The target was SdhE from Pseudomonadota, a small assembly factor that helps attach FAD to succinate dehydrogenase.

Target sequence: MTEDDPRQKKLKLRAWRRGFREADLILGPFADKHVSTFSPEELDWFERLLEQPDQDLYAWIVDREPVPAAFDGELMRRLKTFRDEVYAKGMTGGG

The site ran along a helix rich in lysine and arginine that also displayed L13 and W16, through a loop spanning R17 to F20, and onto a helix carrying R21, D24 and L25.

The starting design was an 84-residue minibinder: SDPNSPFSRKEYLAVRLSYFPMFIENAKGDKKLAKKLKKYRDKAQKILDNAPDDDKEMEKIMKKLGKEYLKLLDENEAYVEKLQ

Backbone model:
Amino acid sequence: MTEDDPRQKKLKLRAWRRGFREADLILGPFADKHVSTFSPEELDWFERLLEQPDQDLYAWIVDREPVPAAFDGELMRRLKTFRDEVYAKGMTGGG
Amino acid sequence: SDPNSPFSRKEYLAVRLSYFPMFIENAKGDKKLAKKLKKYRDKAQKILDNAPDDDKEMEKIMKKLGKEYLKLLDENEAYVEKLQ
Repeated sequence: MTEDDPRQKKLKLRAWRRGFREADLILGPFADKHVSTFSPEELDWFERLLEQPDQDLYAWIVDREPVPAAFDGELMRRLKTFRDEVYAKGMTGGG
Repeated sequence: SDPNSPFSRKEYLAVRLSYFPMFIENAKGDKKLAKKLKKYRDKAQKILDNAPDDDKEMEKIMKKLGKEYLKLLDENEAYVEKLQ
């Protein structure tokens, strides 16, 4: 398996480091599966997202609050698609 | 989409553990950190294998495991940051 560069590794760890169980289970596996294919612009976007308070980013991802214009876009849509996959599979997001 | 469909505490722990190979690989150049990650993995796996039926007791266990987990991921990130 191709080794991620240090920025990619950092963002994968930060995605898992939420302290908010439900956010971990979406962001962590999403990053693990996809971050190696992100463009530099997508890496910048993801890093900015992960800097937001956990309660806010989770509320956006699960449609409890509208997504701010700064984060609205293709990668947010991909996150929401991934959320649906995770919910449909239950415990299988990692496997 | 259903905002009320989070995993059970047991399911969450199982998913967390399934990603520990990645955490350990990221720490392979730091023997002390890798050992800590492996100890956590083994402890958490035993807890999962013997998980109590009592939701309150399981919640207490998960809270303590969560605190230790976040500390380990902070150390993992700090190590990876040094590689840049």

It met the target mainly through helices 1 and 3 and its N-terminal loop. All structures and binding changes here were computed, not measured. Each variant was built on and compared with the best design so far, which I call the template.

## Variant 1: positions 3 and 11

This variant paired P to E at position 3, in the N-terminal loop, with E to I at position 11, in helix 1. P3 had only grazed target R64, and E11 had no steady partner. The pair was predicted to reduce affinity and was dropped. The complex could not be modelled with confidence, so neither the cause nor the swap responsible was clear.

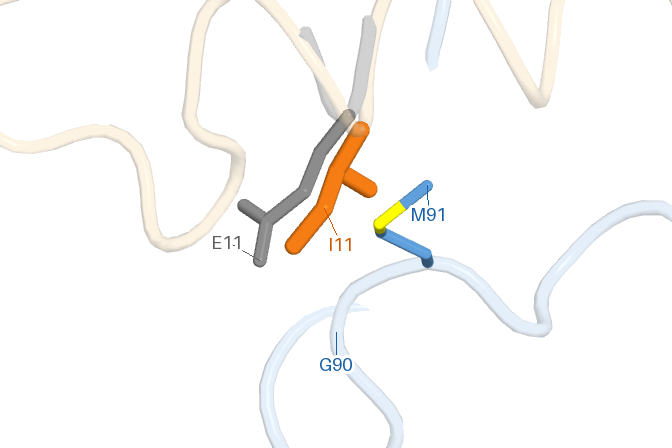
E to I at position 11, overlaid on the template's pose near target G90 and M91, with the old side chain gray, the new one orange and target residues blue. Dashes in these pictures mark polar contacts in a single prediction; only those that persist from model to model count as bonds in the text.

## Variant 2: position 23

The swap was F to M at position 23, in helix 1, where the ring had rested against target L13 and W16. The prediction flagged a possible affinity loss, so F23 stayed. No reliable pose emerged, but a flexible methionine was plausibly a poor substitute for a broad, rigid ring on that hydrophobic patch.

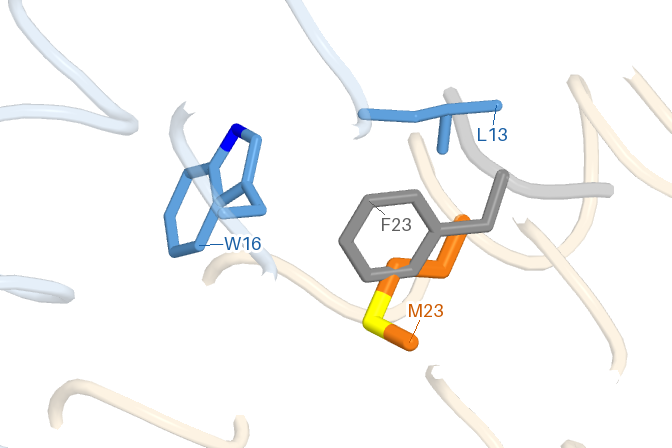
F to M at position 23, with target L13 and W16.

## Variant 3: position 9

Next came R to Y at position 9, in helix 1. The arginine had sat close to another positive charge, target R21. Built into the template, the swap tightened predicted binding by a large margin and was carried forward.

Y9 lay against target R21, and its neighbors gained contacts too: binder F7 packed against R21, binder D55 formed a salt bridge with it, and binder Y12 reached target F20. The swap probably both removed a repulsion and supplied an aromatic face, a good partner for arginine's flat, charged end.

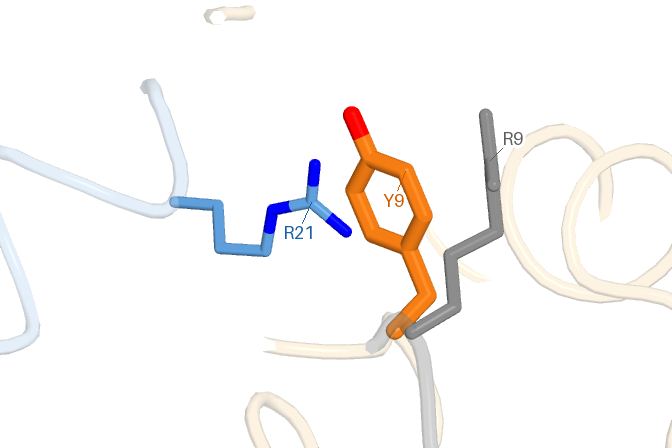
R to Y at position 9, with target R21.

## Variant 4: positions 1 and 77

S to E at position 1 came with E to G at position 77, in helix 3. S1 had brushed target R21 and E22, while E77 had lain against target K10 and R14, forming a salt bridge with the latter. The computed verdict was lower affinity, and the template stood.

E1 only skimmed target F20 and R21, and G77 hardly reached target L13. Glycine gives up side-chain packing and tends to destabilize helices, making it the likelier culprit, though the swaps were not separated.

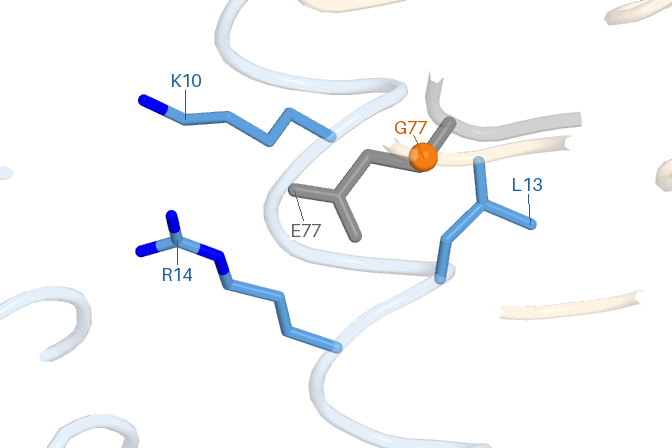
E to G at position 77, with target K10, L13 and R14.

## Variant 5: position 77

E to T at position 77 replaced the same glutamate, the partner of target K10 and R14. It was flagged as probably making no difference to predicted affinity and was not kept. T77 still touched K10, although the R14 contacts went, as did the salt bridge from binder E81 to K10. Those charge pairs apparently contributed little overall, as is common for salt bridges exposed to water.

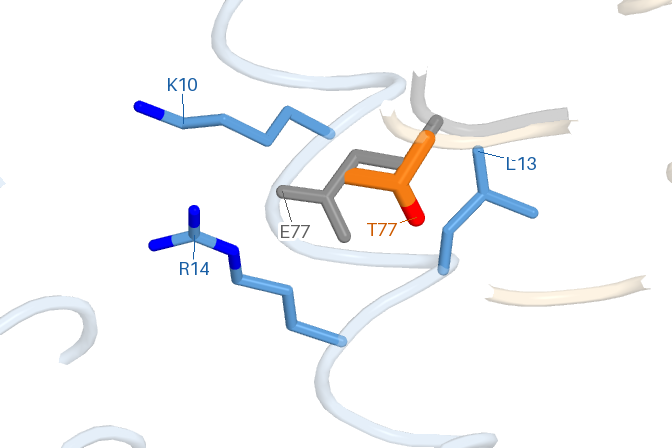
E to T at position 77, with target K10, L13 and R14.

## Variant 6: positions 9 and 12

Helix 1 took two swaps, Y to E at position 9 and Y to W at position 12. Y9 had leaned on target R21. Y12 had nestled among target F20, R21, D24 and L25, hydrogen bonding to D24. Together the swaps loosened predicted binding sharply and were discarded.

There was no trustworthy pose to inspect. Glutamate removed the ring beside R21, and tryptophan is bulkier than tyrosine and lacks its hydroxyl, so either could have done the damage.

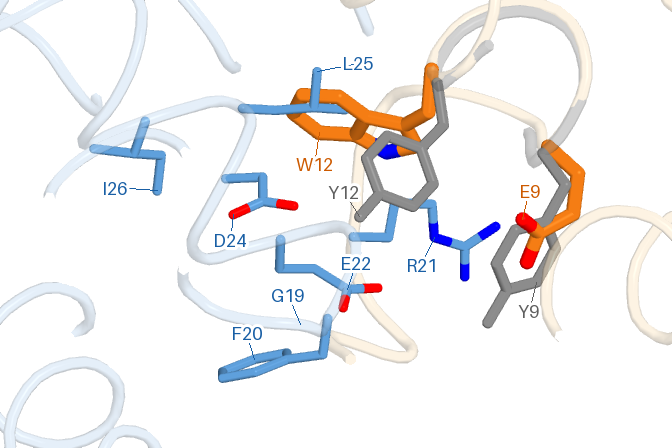
Y to E at position 9 and Y to W at position 12, overlaid on the template's pose near target F20, R21, D24 and L25.

## Variant 7: position 70

Here the swap was L to M at position 70, in helix 3, where leucine had packed against target R17. It was predicted to be affinity-neutral, and L70 stayed. M70 touched target R17 and G19, and a few contacts appeared elsewhere, including binder V15 and Y69 against target W16. Either hydrophobic side chain seemed adequate to cover the arginine's stem.

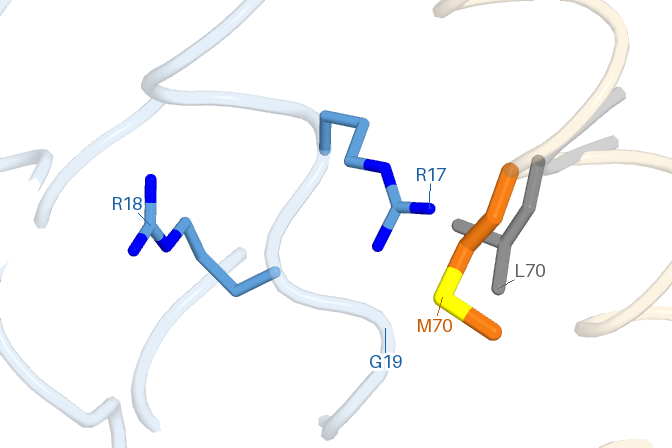
L to M at position 70, with target R17, R18 and G19.

## Variant 8: positions 9 and 70

Y to D at position 9 was combined with L to Y at position 70. The old residues had rested on target R21 and R17, respectively. The prediction flagged a large affinity loss, and neither swap was kept.

The new contacts looked attractive: D9 formed a salt bridge with R21, while Y70 packed against target R17 and R18 and hydrogen bonded to target D24 and the R18 backbone. However, binder F7 lost its packing and backbone hydrogen bond to R21, and binder Y12 lost target F20. A charge pair may not have replaced the aromatic packing around R21, but the bulkier Y70 could also have been responsible.

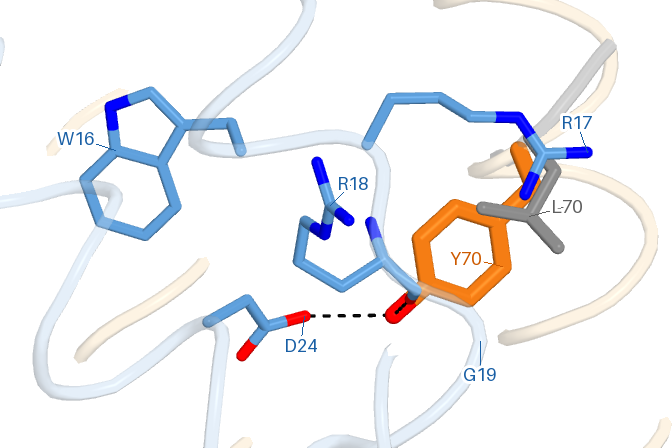
L to Y at position 70, with target R17, R18 and D24.

## Variant 9: position 81

E to N at position 81, near the end of helix 3, replaced a residue that had packed against target K10 and formed a salt bridge with it. The swap preserved predicted binding, leaving the template unchanged. N81 made only glancing contact with K10, again suggesting that this salt bridge was dispensable.

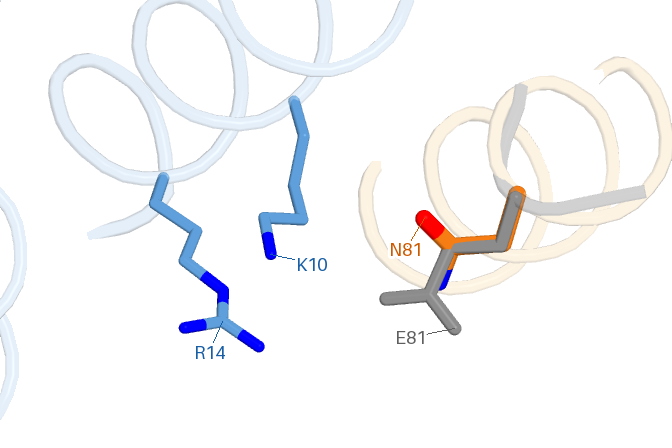
E to N at position 81, with target K10 and R14.

## Variant 10: position 7

The swap was F to D at position 7, in the N-terminal loop. F7 had sat among target R21, L25, V86, Y87 and G90, with a backbone hydrogen bond to R21. The computed effect was a steep drop in affinity, so F7 stayed. The variant could not be placed confidently on the target. A short, charged side chain would probably leave this largely hydrophobic pocket unfilled and be costly to bury.

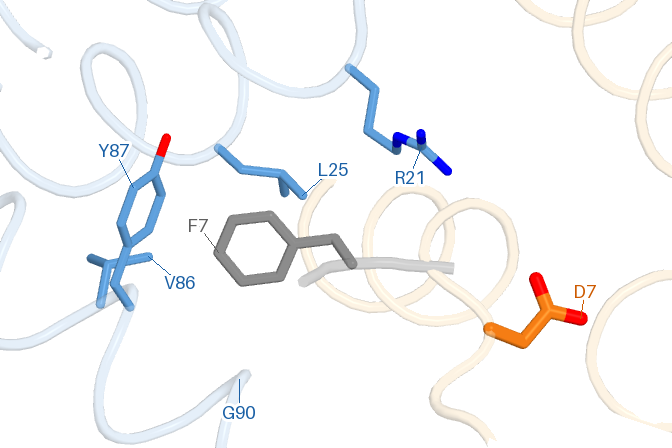
F to D at position 7, overlaid on the template's pose near target R21, L25, V86, Y87 and G90.

## Variant 11: position 81

This time the glutamate paired with target K10 became aromatic, E to F at position 81. A possible loss of predicted affinity was flagged, and the swap was dropped. F81 found no steady partner, and binder Y12 lost target F20. Asparagine had given up both the salt bridge and that F20 contact without penalty, so the cost may have come from leaving a large hydrophobic ring exposed.

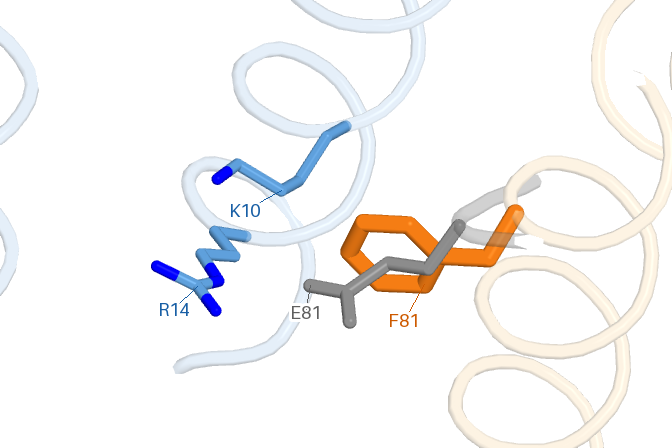
E to F at position 81, with target K10 and R14.

## Variant 12: positions 1 and 69

S to R at position 1 came with Y to I at position 69, in helix 3. S1 had lightly touched target R21 and E22, and Y69 had hydrogen bonded to the backbone of target W16. Added to the template, the pair left predicted binding about the same and was not retained.

Neither new residue held a steady contact, though binder R16 now lay against target W16. The Y69 hydrogen bond was apparently either minor or compensated for.

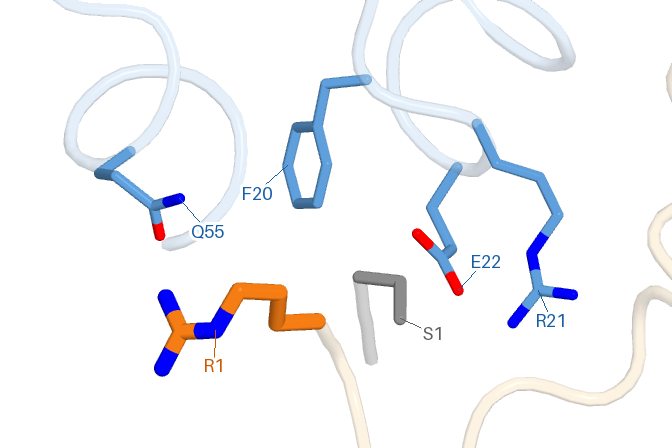
S to R at position 1, with target F20, R21, E22 and Q55.

## Variant 13: position 9

Y to I at position 9 exchanged the ring against target R21 for a branched aliphatic side chain. It was predicted to reduce affinity, and Y9 stayed.

I9 scarcely reached R21. Binder F7 stopped packing against R21, binder D55 lost its salt bridge to it, and binder Y12 lost target F20. These were the contacts that had arrived with tyrosine, which suggested that the ring mattered beyond simply removing a positive charge.

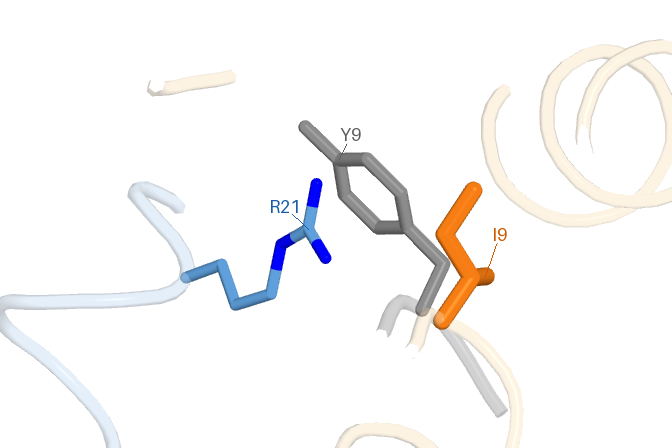
Y to I at position 9, with target R21.

## Variant 14: position 77

The swap was E to I at position 77, where glutamate had touched target K10 and paired with target R14. The prediction flagged a possible affinity gain, and this became the template.

I77 packed against target L13, R14 and R17, and binder V15 reached target W16, while binder E81 lost its salt bridge to K10. The position seemed to reward hydrophobic bulk against the leucine and the arginine stems, which threonine supplied only partly and glycine not at all.

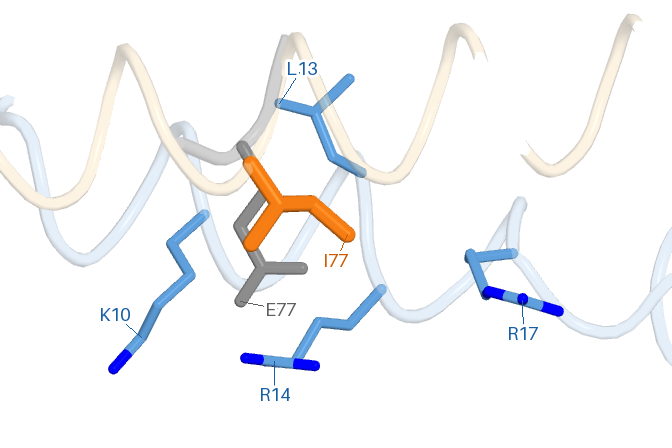
E to I at position 77, with target K10, L13, R14 and R17.

## Variant 15: positions 26 and 66

N to I at position 26, in helix 1, was paired with G to K at position 66, in helix 3. N26 had rested on target K9, and G66 had no steady contact. The pair tightened predicted binding, and both swaps joined the template.

I26 kept K9 and added target L13, while K66 lay against target G19 and hydrogen bonded to its backbone. Binder L73 shifted from target L13 to W16, and binder E81 regained its salt bridge. Better hydrophobic coverage, the new hydrogen bond or replacing a helical glycine could each have helped, so neither swap could be credited alone.

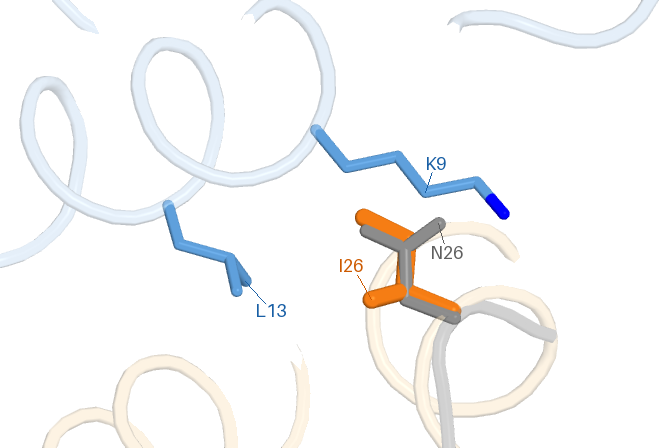
N to I at position 26, with target K9 and L13.

## Variant 16: position 5

S to Y at position 5 replaced a loop serine that had touched and hydrogen bonded to target E22. The computed effect on affinity was neutral, and S5 stayed. Y5 spread across target R21, E22, L25 and Y87, but the hydrogen bond went, and binder D2 no longer packed against target Y58. The gains and losses may have cancelled.

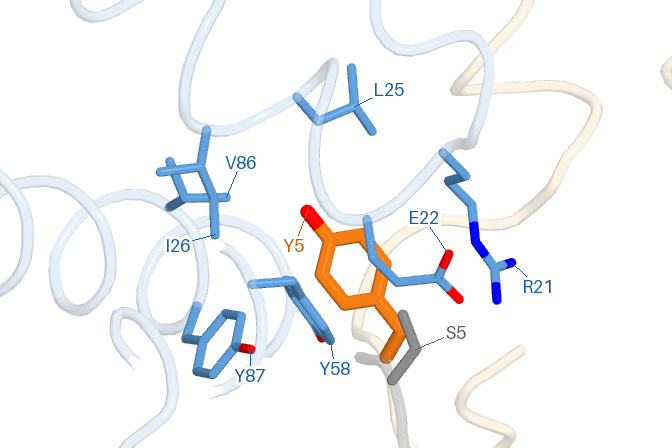
S to Y at position 5, with target R21, E22, L25, Y58 and Y87.

## Variant 17: position 2

D to K at position 2 reversed a charge in the same loop. D2 had formed a salt bridge with target R64 and had packed against and hydrogen bonded to target Y58 and E22, despite sharing E22's charge. The prediction flagged little or no affinity change, so the template stood.

K2 held no steady contact, and binder S5 lost its hydrogen bond to E22. This end of the chain probably contributed less than its contacts implied, though relief of the repulsion may have offset some loss.

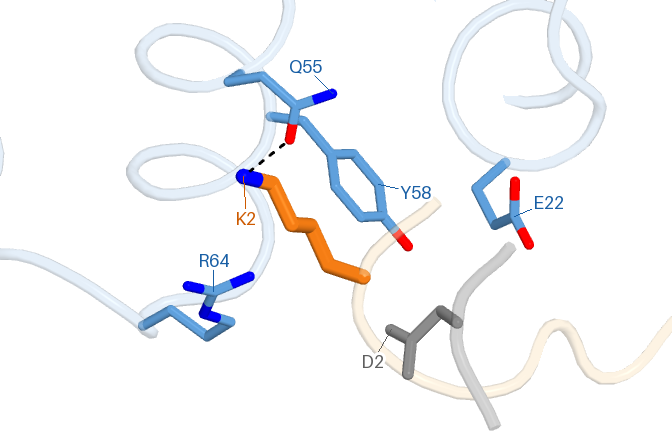
D to K at position 2, with target E22, Q55, Y58 and R64.

## Variant 18: position 26

I to V at position 26 trimmed the side chain lying against target K9 and L13. In the template it preserved predicted binding, and I26 was retained. V26 touched only K9, and binder M22 lost target D32. Reaching L13 from this position therefore seemed inessential.

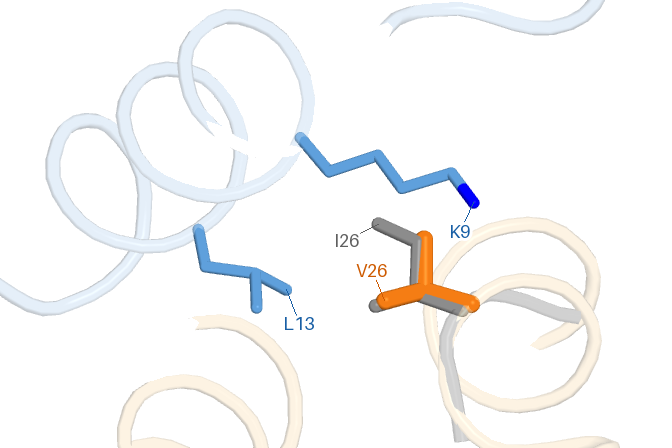
I to V at position 26, with target K9 and L13.

## The best design and what the predictions favored

The best design was variant 15: SDPNSPFSYKEYLAVRLSYFPMFIEIAKGDKKLAKKLKKYRDKAQKILDNAPDDDKEMEKIMKKLKKEYLKLLDENIAYVEKLQ

It carried R to Y at position 9, N to I at position 26, G to K at position 66 and E to I at position 77. It was predicted to bind far better than the start, with a confidently modelled interface.

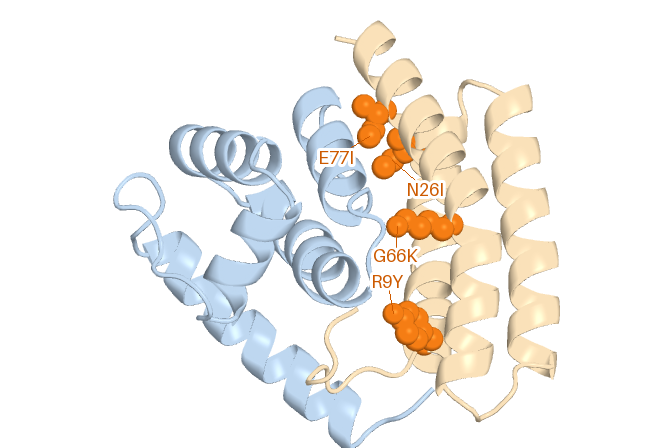
The final complex, with the target pale blue, the binder pale orange and side chains that differ from the start as orange spheres.

The predictions favored aromatic packing around target R21 and L25, supplied by binder F7, Y9 and Y12, although Y12 was never changed alone. At position 9, tyrosine outranked both arginine and isoleucine. Around target L13 and W16, they favored phenylalanine over methionine at binder position 23, and isoleucine at 77 even at the cost of a salt bridge. A branched hydrophobic residue at 26 together with lysine at 66 was also favored.

Binder positions 2, 5 and 69 tolerated the swaps tried, as did 70 with methionine and 81 with asparagine. The predictions argued against aspartate at 7 and phenylalanine at 81 and, from paired swaps only, against acids at 9 and glycine at 77. Despite its many positive charges, this site was predicted to reward well-fitted rings and hydrophobic side chains more than opposite charges.